Side-chain changes in a minibinder against a MerR family regulator

Our target is a transcriptional regulator of the MerR family, from Actinomycetes.

Here is its sequence: MRIGELSRRTGVSTRLLRYYEQQGLLHPSRLPNGYRDFHEHAVQRVEQVRDLLKAGLSTEVIRELLPCFTGSGPTMRPVVDDWVAASLARELSEIEQRIETLTRNRDAIRTYLSQAARSEDLQEQVVAA

And here is the 63-residue minibinder we start from: SEEEVKLINIIDIYQGNRRWLIKQLKNGKGMSGKERRKKEKELKKTEKRISDFMIALEKERAQ

Backbone model:
């Protein structure tokens, strides 16, 4: 299908669809005349991309994850086998460890601020620059 | 089969991602060294995903 039909079927403007292609989120074929030709599966992908961008995910993360999912909105689910799922679980574990580290750092800063407030009459100044 | 078709489509999309990443790295004017390294890591991950899904496809075809 051409970009105009994809836009009508998804409710996503042609300008935004071109942005998705520029970001590597869509890979239309090119006809000999240079026109974009989108596969039928592009409809669901555009909807998935829009939903994930609205959720605040980066284009890099969307590019990595999107090919492993089918459906959209409440019907979006992974299309993976057990060993691919184990690989994704390992990636998730690495992310969770990073969150834990950042949480510990935040808590350490909170402790320092609390100790500074108790040991002196002066409130620690956290001055926004 | 339906599962075969799904796996072929996943591989095709990751191949498109791979081609896009190679093009960005080749023509990356204004790309910082940090941005370049991040895209190189993404490219290696994408290539691994293609390999993993190719293996899954072969197993699906063997059933």
């Amino acid at each position: 299908m051409r970009i105009g039909e994809l836009s009508r079927r998804t409710g996503v403007s042609t300008r935004l669809l071109r942005y998705y292609e520029q970001q590597g989120l869509l890979h239309p074929s090119r006809l000999p005349n240079g026109y974009r030709d989108f596969h039928e599966h592009a409809v669901q992908r555009v909807e998935q991309v829009r939903d994930l961008l609205k959720a605040g995910l980066s284009t890099e993360v969307i590019r990595e994850l999107l090919p492993c999912f089918t459906g959209s909105g409440p019907t979006m689910r992974p299309v993976v086998d057990d060993w691919v799922a184990a690989s994704l679980a390992r990636e998730l574990s690495e992310i969770e460890q990073r969150i834990e580290t950042l949480t510990r750092n935040r808590d350490a800063i909170r402790t320092y601020l609390s100790q500074a407030a108790r040991s002196e009459d002066l409130q620690e100044q956290v001055v926004a620059a | 089969s339906e599962e075969e078709v799904k796996l072929i489509n996943i591989i095709d999309i990751y191949q498109g991602n791979r081609r896009w990443l190679i093009k960005q790295l080749k023509n990356g004017k204004g790309m910082s060294g940090k941005e370049r390294r991040k895209k190189e890591k993404e490219l290696k991950k994408t290539e691994k995903r293609i390999s993993d899904f190719m293996i899954a496809l072969e197993k699906e075809r063997a059933q």

The site is a mix of helices and loops. Binder helix 1 lies across target residues Q22 to H27 and P67, while helix 2 joins it around the target's R63, E64 and C68. All structures and effects here come from computer prediction, and none is confirmed by experiment. We compare each mutant with the parent sequence, meaning the best design so far.

We begin in helix 1 with W20R, which scores far below the parent sequence. The tryptophan rests against target Q23, G24 and R63 and hydrogen-bonds to the backbone of Q22. With arginine, the binder cannot be placed reliably. Presumably a flexible cation is a poor substitute for a broad ring, especially beside a target arginine.

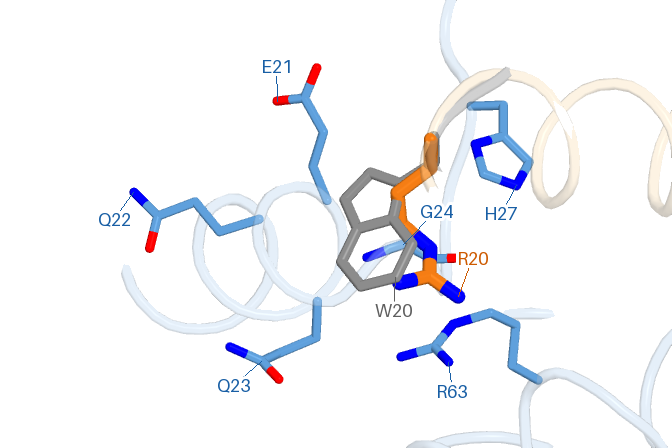
W20R overlaid on the parent's pose, with the old side chain gray, the new one orange, and target residues including Q22, Q23, G24 and R63 blue. Dashes in these pictures mark polar contacts in a single prediction; only those that persist from model to model count as bonds in the text.

In helix 2, F53Y has a positive predicted effect. The ring keeps its contact with target C68, and the added hydroxyl makes a hydrogen bond to target D81. Gaining a polar partner without giving up packing is the likely benefit. We carry Y53 forward.

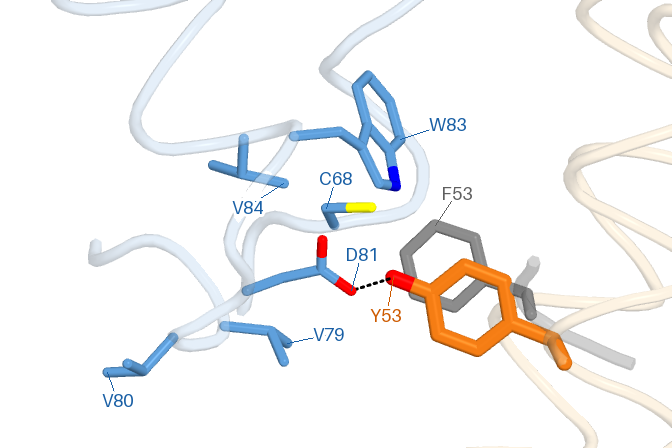
F53Y with target C68, D81 and their neighbours.

R49L, also in helix 2, scores far below this new parent sequence. R49, which initially bonds to the backbone of target E64, now lies against target W83, and arginine's flat, charged tip suits an aromatic neighbour. The shorter leucine finds no consistent partner.

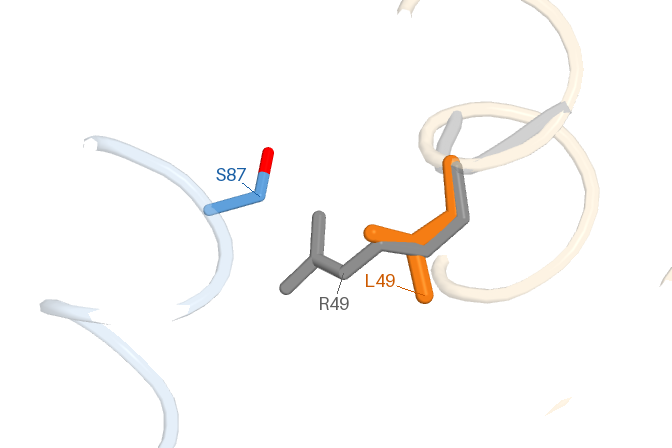
R49L near target S87.

With R49F, the predicted effect is negative. The phenylalanine meets target S87 instead of W83, and the binder's W20 loses touch with target H27. Hydrophobic bulk apparently cannot do the arginine's job, so R49 stays.

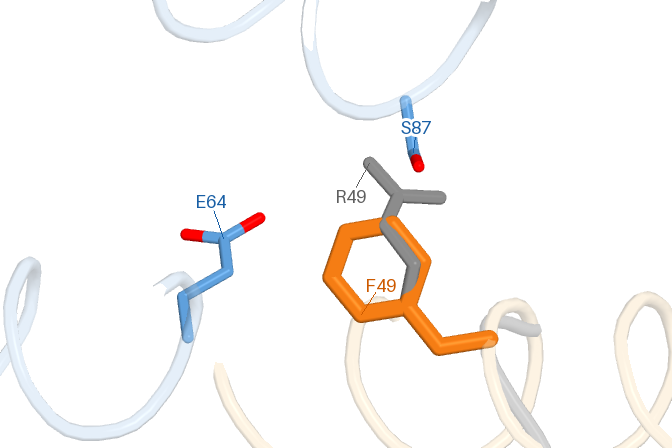
R49F with target E64 and S87.

E42D shortens a helix 2 side chain by one carbon, and its predicted effect is strongly negative. Glutamate forms a salt bridge with target R63 while sitting near the like-charged target E60. Aspartate keeps the unfavourable neighbour and loses the bridge, which suggests that reach matters as well as charge.

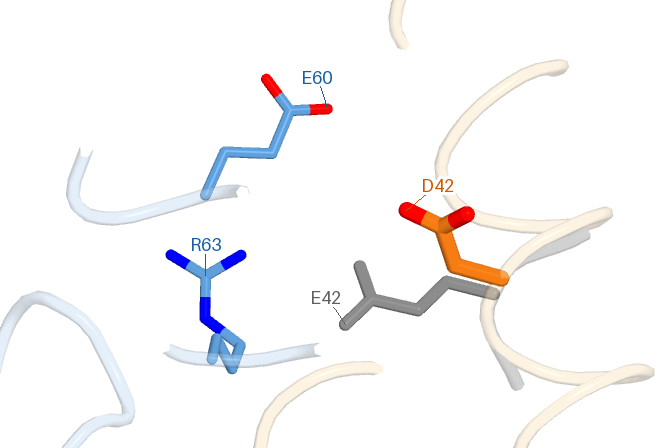
E42D beside target E60 and R63.

One turn away, K38Q scores about level with the parent sequence. The lysine's salt bridge to target E60 gives way to a glancing contact. That bridge seems to contribute little, as is common for ion pairs exposed to water. We keep K38.

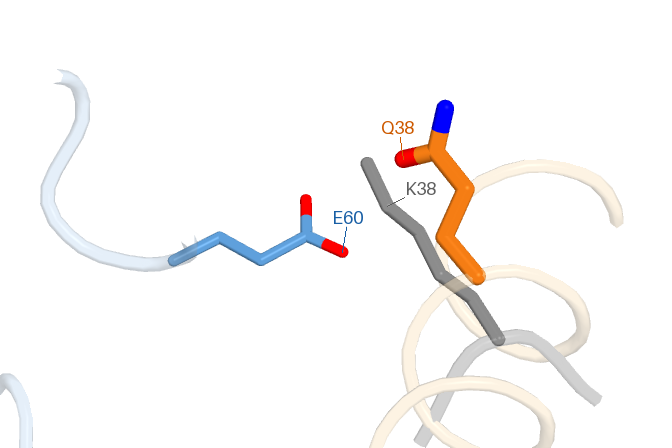
K38Q next to target E60.

Back in helix 1, W20T scores far below the parent sequence. The tryptophan here spans target Q22, Q23, G24, H27 and R63, whereas the mutant has no dependable predicted placement. A small, branched threonine probably cannot cover that surface.

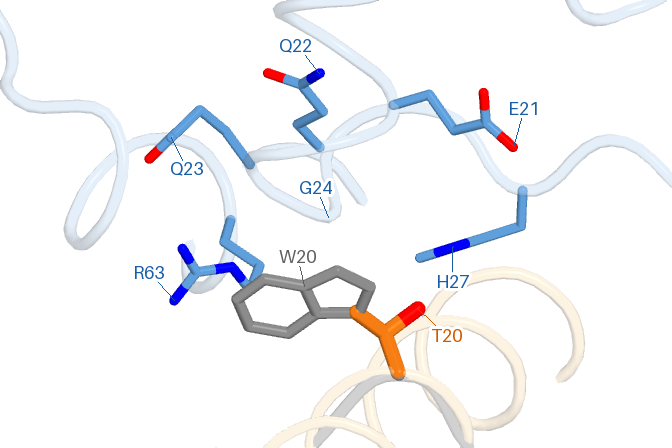
W20T overlaid on the parent's pose, with target Q22, Q23, G24, H27 and R63.

For E42L, the predicted effect is large and negative. Leucine has no charge to offer target R63, and the arrangement of the complex becomes uncertain. This fits the idea that the salt bridge helps hold helix 2 in place.

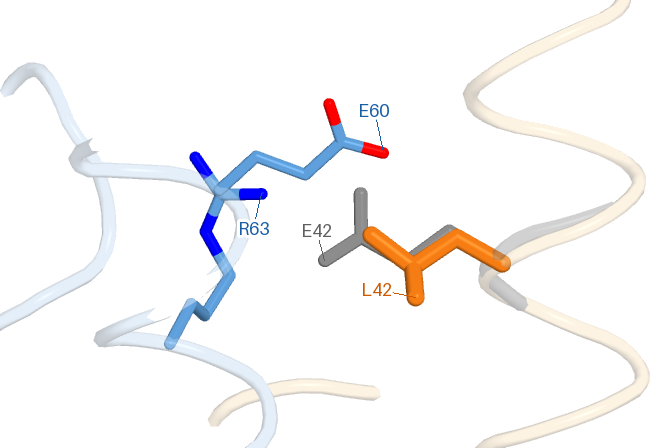
E42L overlaid on the parent's pose, beside target E60 and R63.

Y53R scores below the parent sequence. You might expect arginine to pair with target D81, but it settles against target W83. The tyrosine's hydrogen bond to D81 and its packing on target C68 are gone, and the binder's Y14 also leaves C68. The ring may help organize this whole patch.

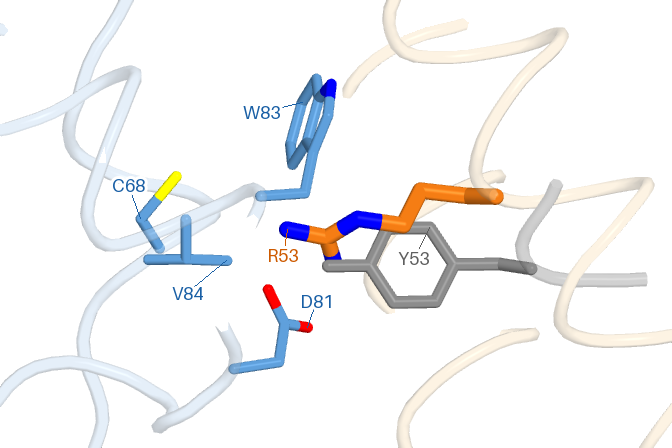
Y53R among target C68, D81, W83 and V84.

W20R comes up again, now with Y53 present, and the predicted effect is strongly negative. Once more, removing the ring that lies over target Q23, G24 and R63 leaves no trustworthy model of the complex. The tyrosine on the other helix evidently cannot compensate.

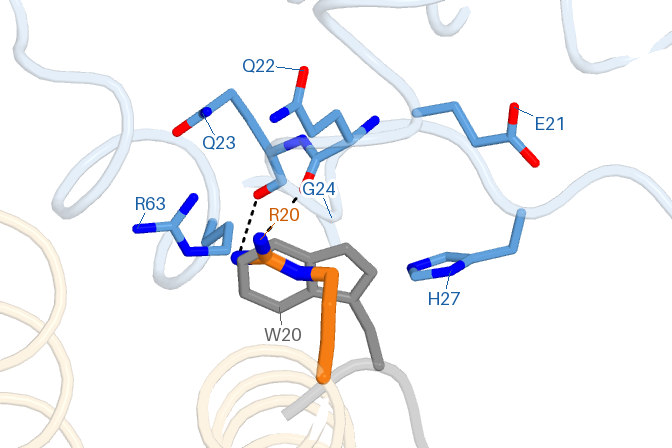
W20R with target Q22, Q23, G24, H27 and R63.

I10S, in helix 1, scores below the parent sequence. Isoleucine presses against target P67, while serine hydrogen-bonds to that proline's backbone. Elsewhere, binder Y53 loses its bond to target D81, and binder K45 approaches the like-charged target R90. The new hydrogen bond seems too little to repay these costs.

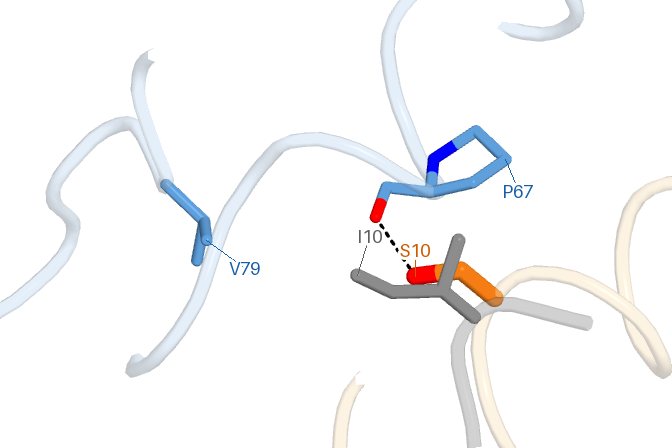
I10S beside target P67 and V79.

With E42H, the mutant scores far below the parent sequence. Histidine is mostly neutral and cannot reproduce the salt bridge to target R63, which is the likely trouble. The binder's position is too uncertain for us to read new contacts.

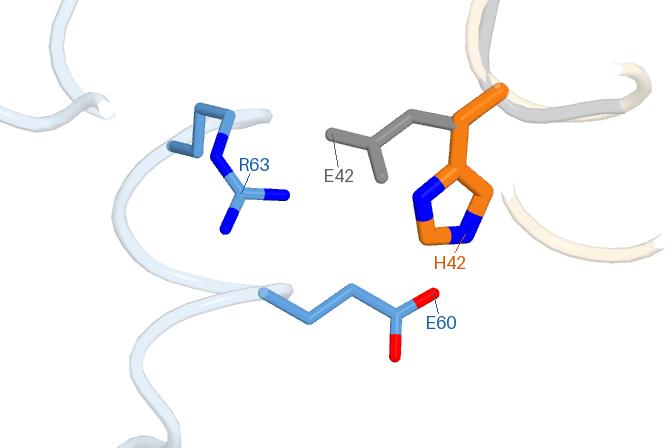
E42H overlaid on the parent's pose, with target E60 and R63.

The predicted effect of N17R, in helix 1, is strongly negative. This asparagine hydrogen-bonds to target H27 through both side chain and backbone, and also to the backbone of target R63. Arginine yields no convincing placement, perhaps because it is too long, and too positive, for a snug polar site beside R63.

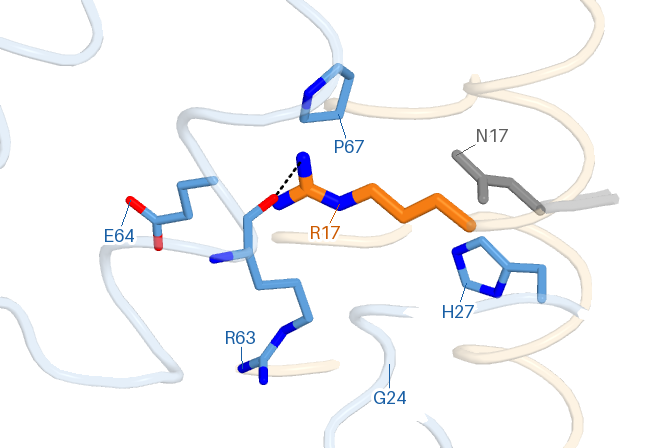
N17R among target G24, H27, R63, E64 and P67.

E42R reverses the charge and scores far below the parent sequence. The arginine does find partners, bridging to target E64 and touching W83, but the bridge to R63 is lost and the binder shifts. Binder I13 picks up target L66, while Y14 loses its contacts with target E64 and C68, and W20 loses target H27. A new salt bridge can apparently come at the expense of the wider fit.

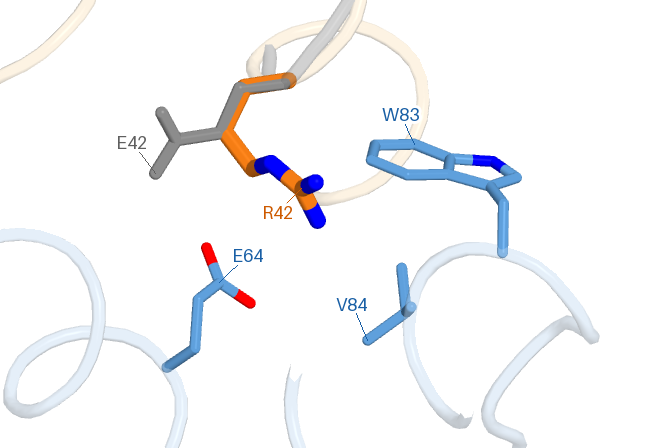
E42R with target E64, W83 and V84.

Early in helix 1, K6Q scores above the parent sequence. Lysine only grazes target V79, and glutamine only grazes T70 and V79, while binder E42 moves near the like-charged target E64. These contacts do not explain the gain. Removing a positive charge may help, since K6 is close to target R77 in the starting model. Q6 joins Y53 in the parent sequence.

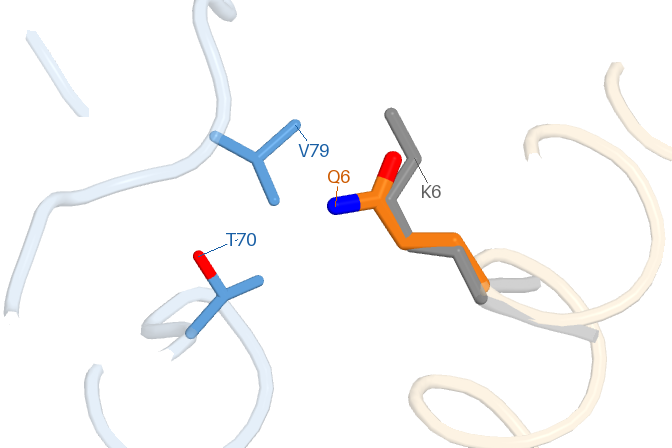
K6Q near target T70 and V79.

Further along that helix, I13A has a positive predicted effect. Alanine gives up the isoleucine's contact with target R45 but still touches P67, and binder I10 now reaches target V79. A smaller side chain may let the helix seat more comfortably, and alanine also favours helix formation. We carry A13 forward too.

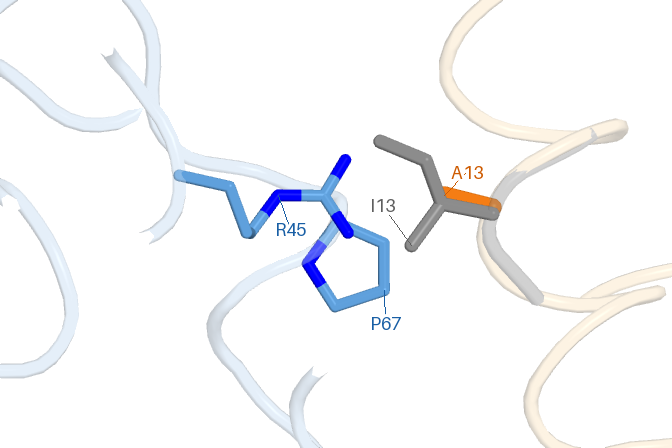
I13A with target R45 and P67.

N17Q scores below this updated parent sequence. Glutamine keeps the bond to the backbone of target R63 and leans against that residue, but the hydrogen bonds to target H27 disappear. The amide is the same, so the extra carbon probably spoils the geometry.

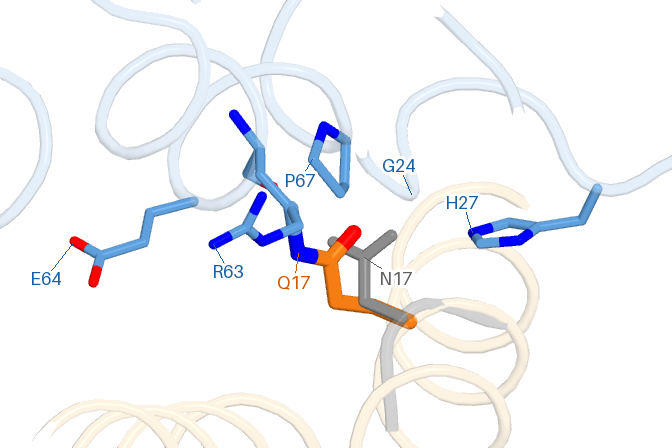
N17Q with target H27, R63 and nearby residues.

For Y14K, in helix 1, the predicted effect is strongly negative. Lysine preserves the hydrogen bond to the backbone of target E64 and the contact with P67, but loses C68. Other contacts rearrange: binder I10 takes up C68, N17 and E42 press on target R63, E42 leaves E64, and Q6 leaves target V79. The hydrogen bond alone seems insufficient without the ring's broad packing.

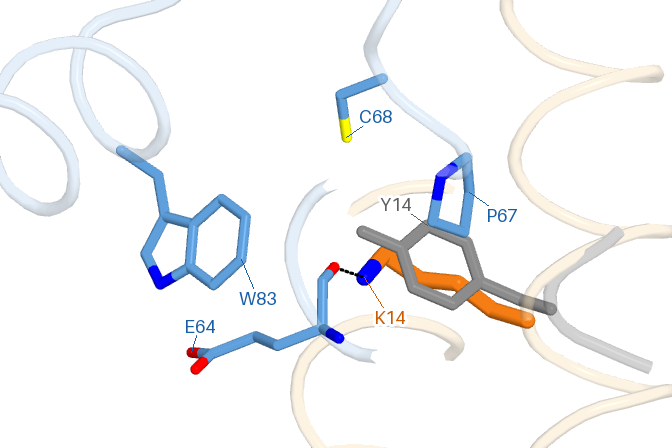
Y14K among target E64, P67, C68 and W83.

R49K keeps the positive charge and scores far below the parent sequence. By now, the arginine both lies against target W83 and forms a salt bridge with D81. Lysine turns instead to target S87 and E91, making a hydrogen bond and a salt bridge, while binder Y53 loses its bond to D81. The shape of the arginine tip appears to matter beyond its charge.

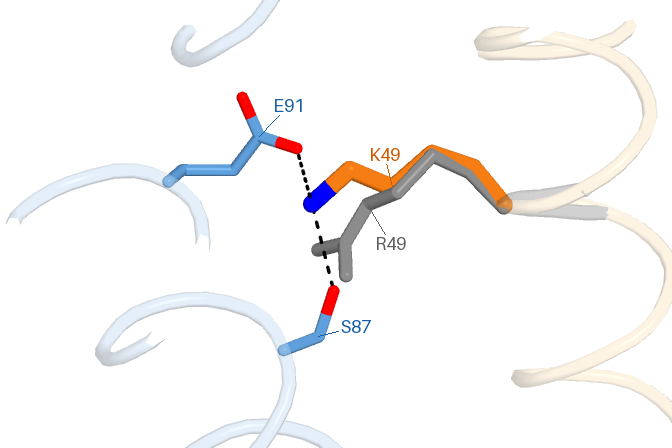
R49K with target S87 and E91.

The best design overall therefore carries F53Y, K6Q and I13A. It scores far above the starting design, and its interface is predicted with confidence.

Its sequence is: SEEEVQLINIIDAYQGNRRWLIKQLKNGKGMSGKERRKKEKELKKTEKRISDYMIALEKERAQ

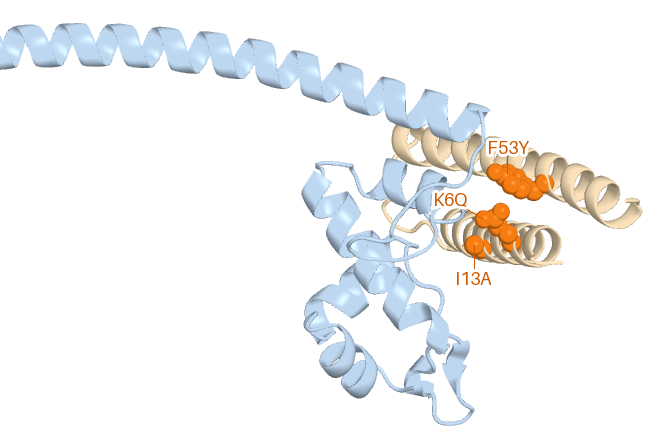
The final complex, with the target pale blue, the binder pale orange, and the changed side chains Q6, A13 and Y53 as orange spheres.

So what does this target want from a binder? On helix 1, the predictions favour tryptophan at 20 over target Q23, G24, H27 and R63, a short asparagine at 17 linking H27 to the R63 backbone, and tyrosine at 14 against P67 and C68. They also prefer a hydrophobic side chain at 10, a small one at 13 and a neutral glutamine at 6.

On helix 2, they favour glutamate at 42 to reach target R63, arginine at 49 for target D81 and W83, and tyrosine at 53 to touch C68 while bonding to D81. Position 38 tolerates glutamine. They argue against replacing the aromatic rings with flexible or small polar side chains, and against trusting conservative changes at 17, 42 and 49, where length and shape seem to count alongside charge and polarity.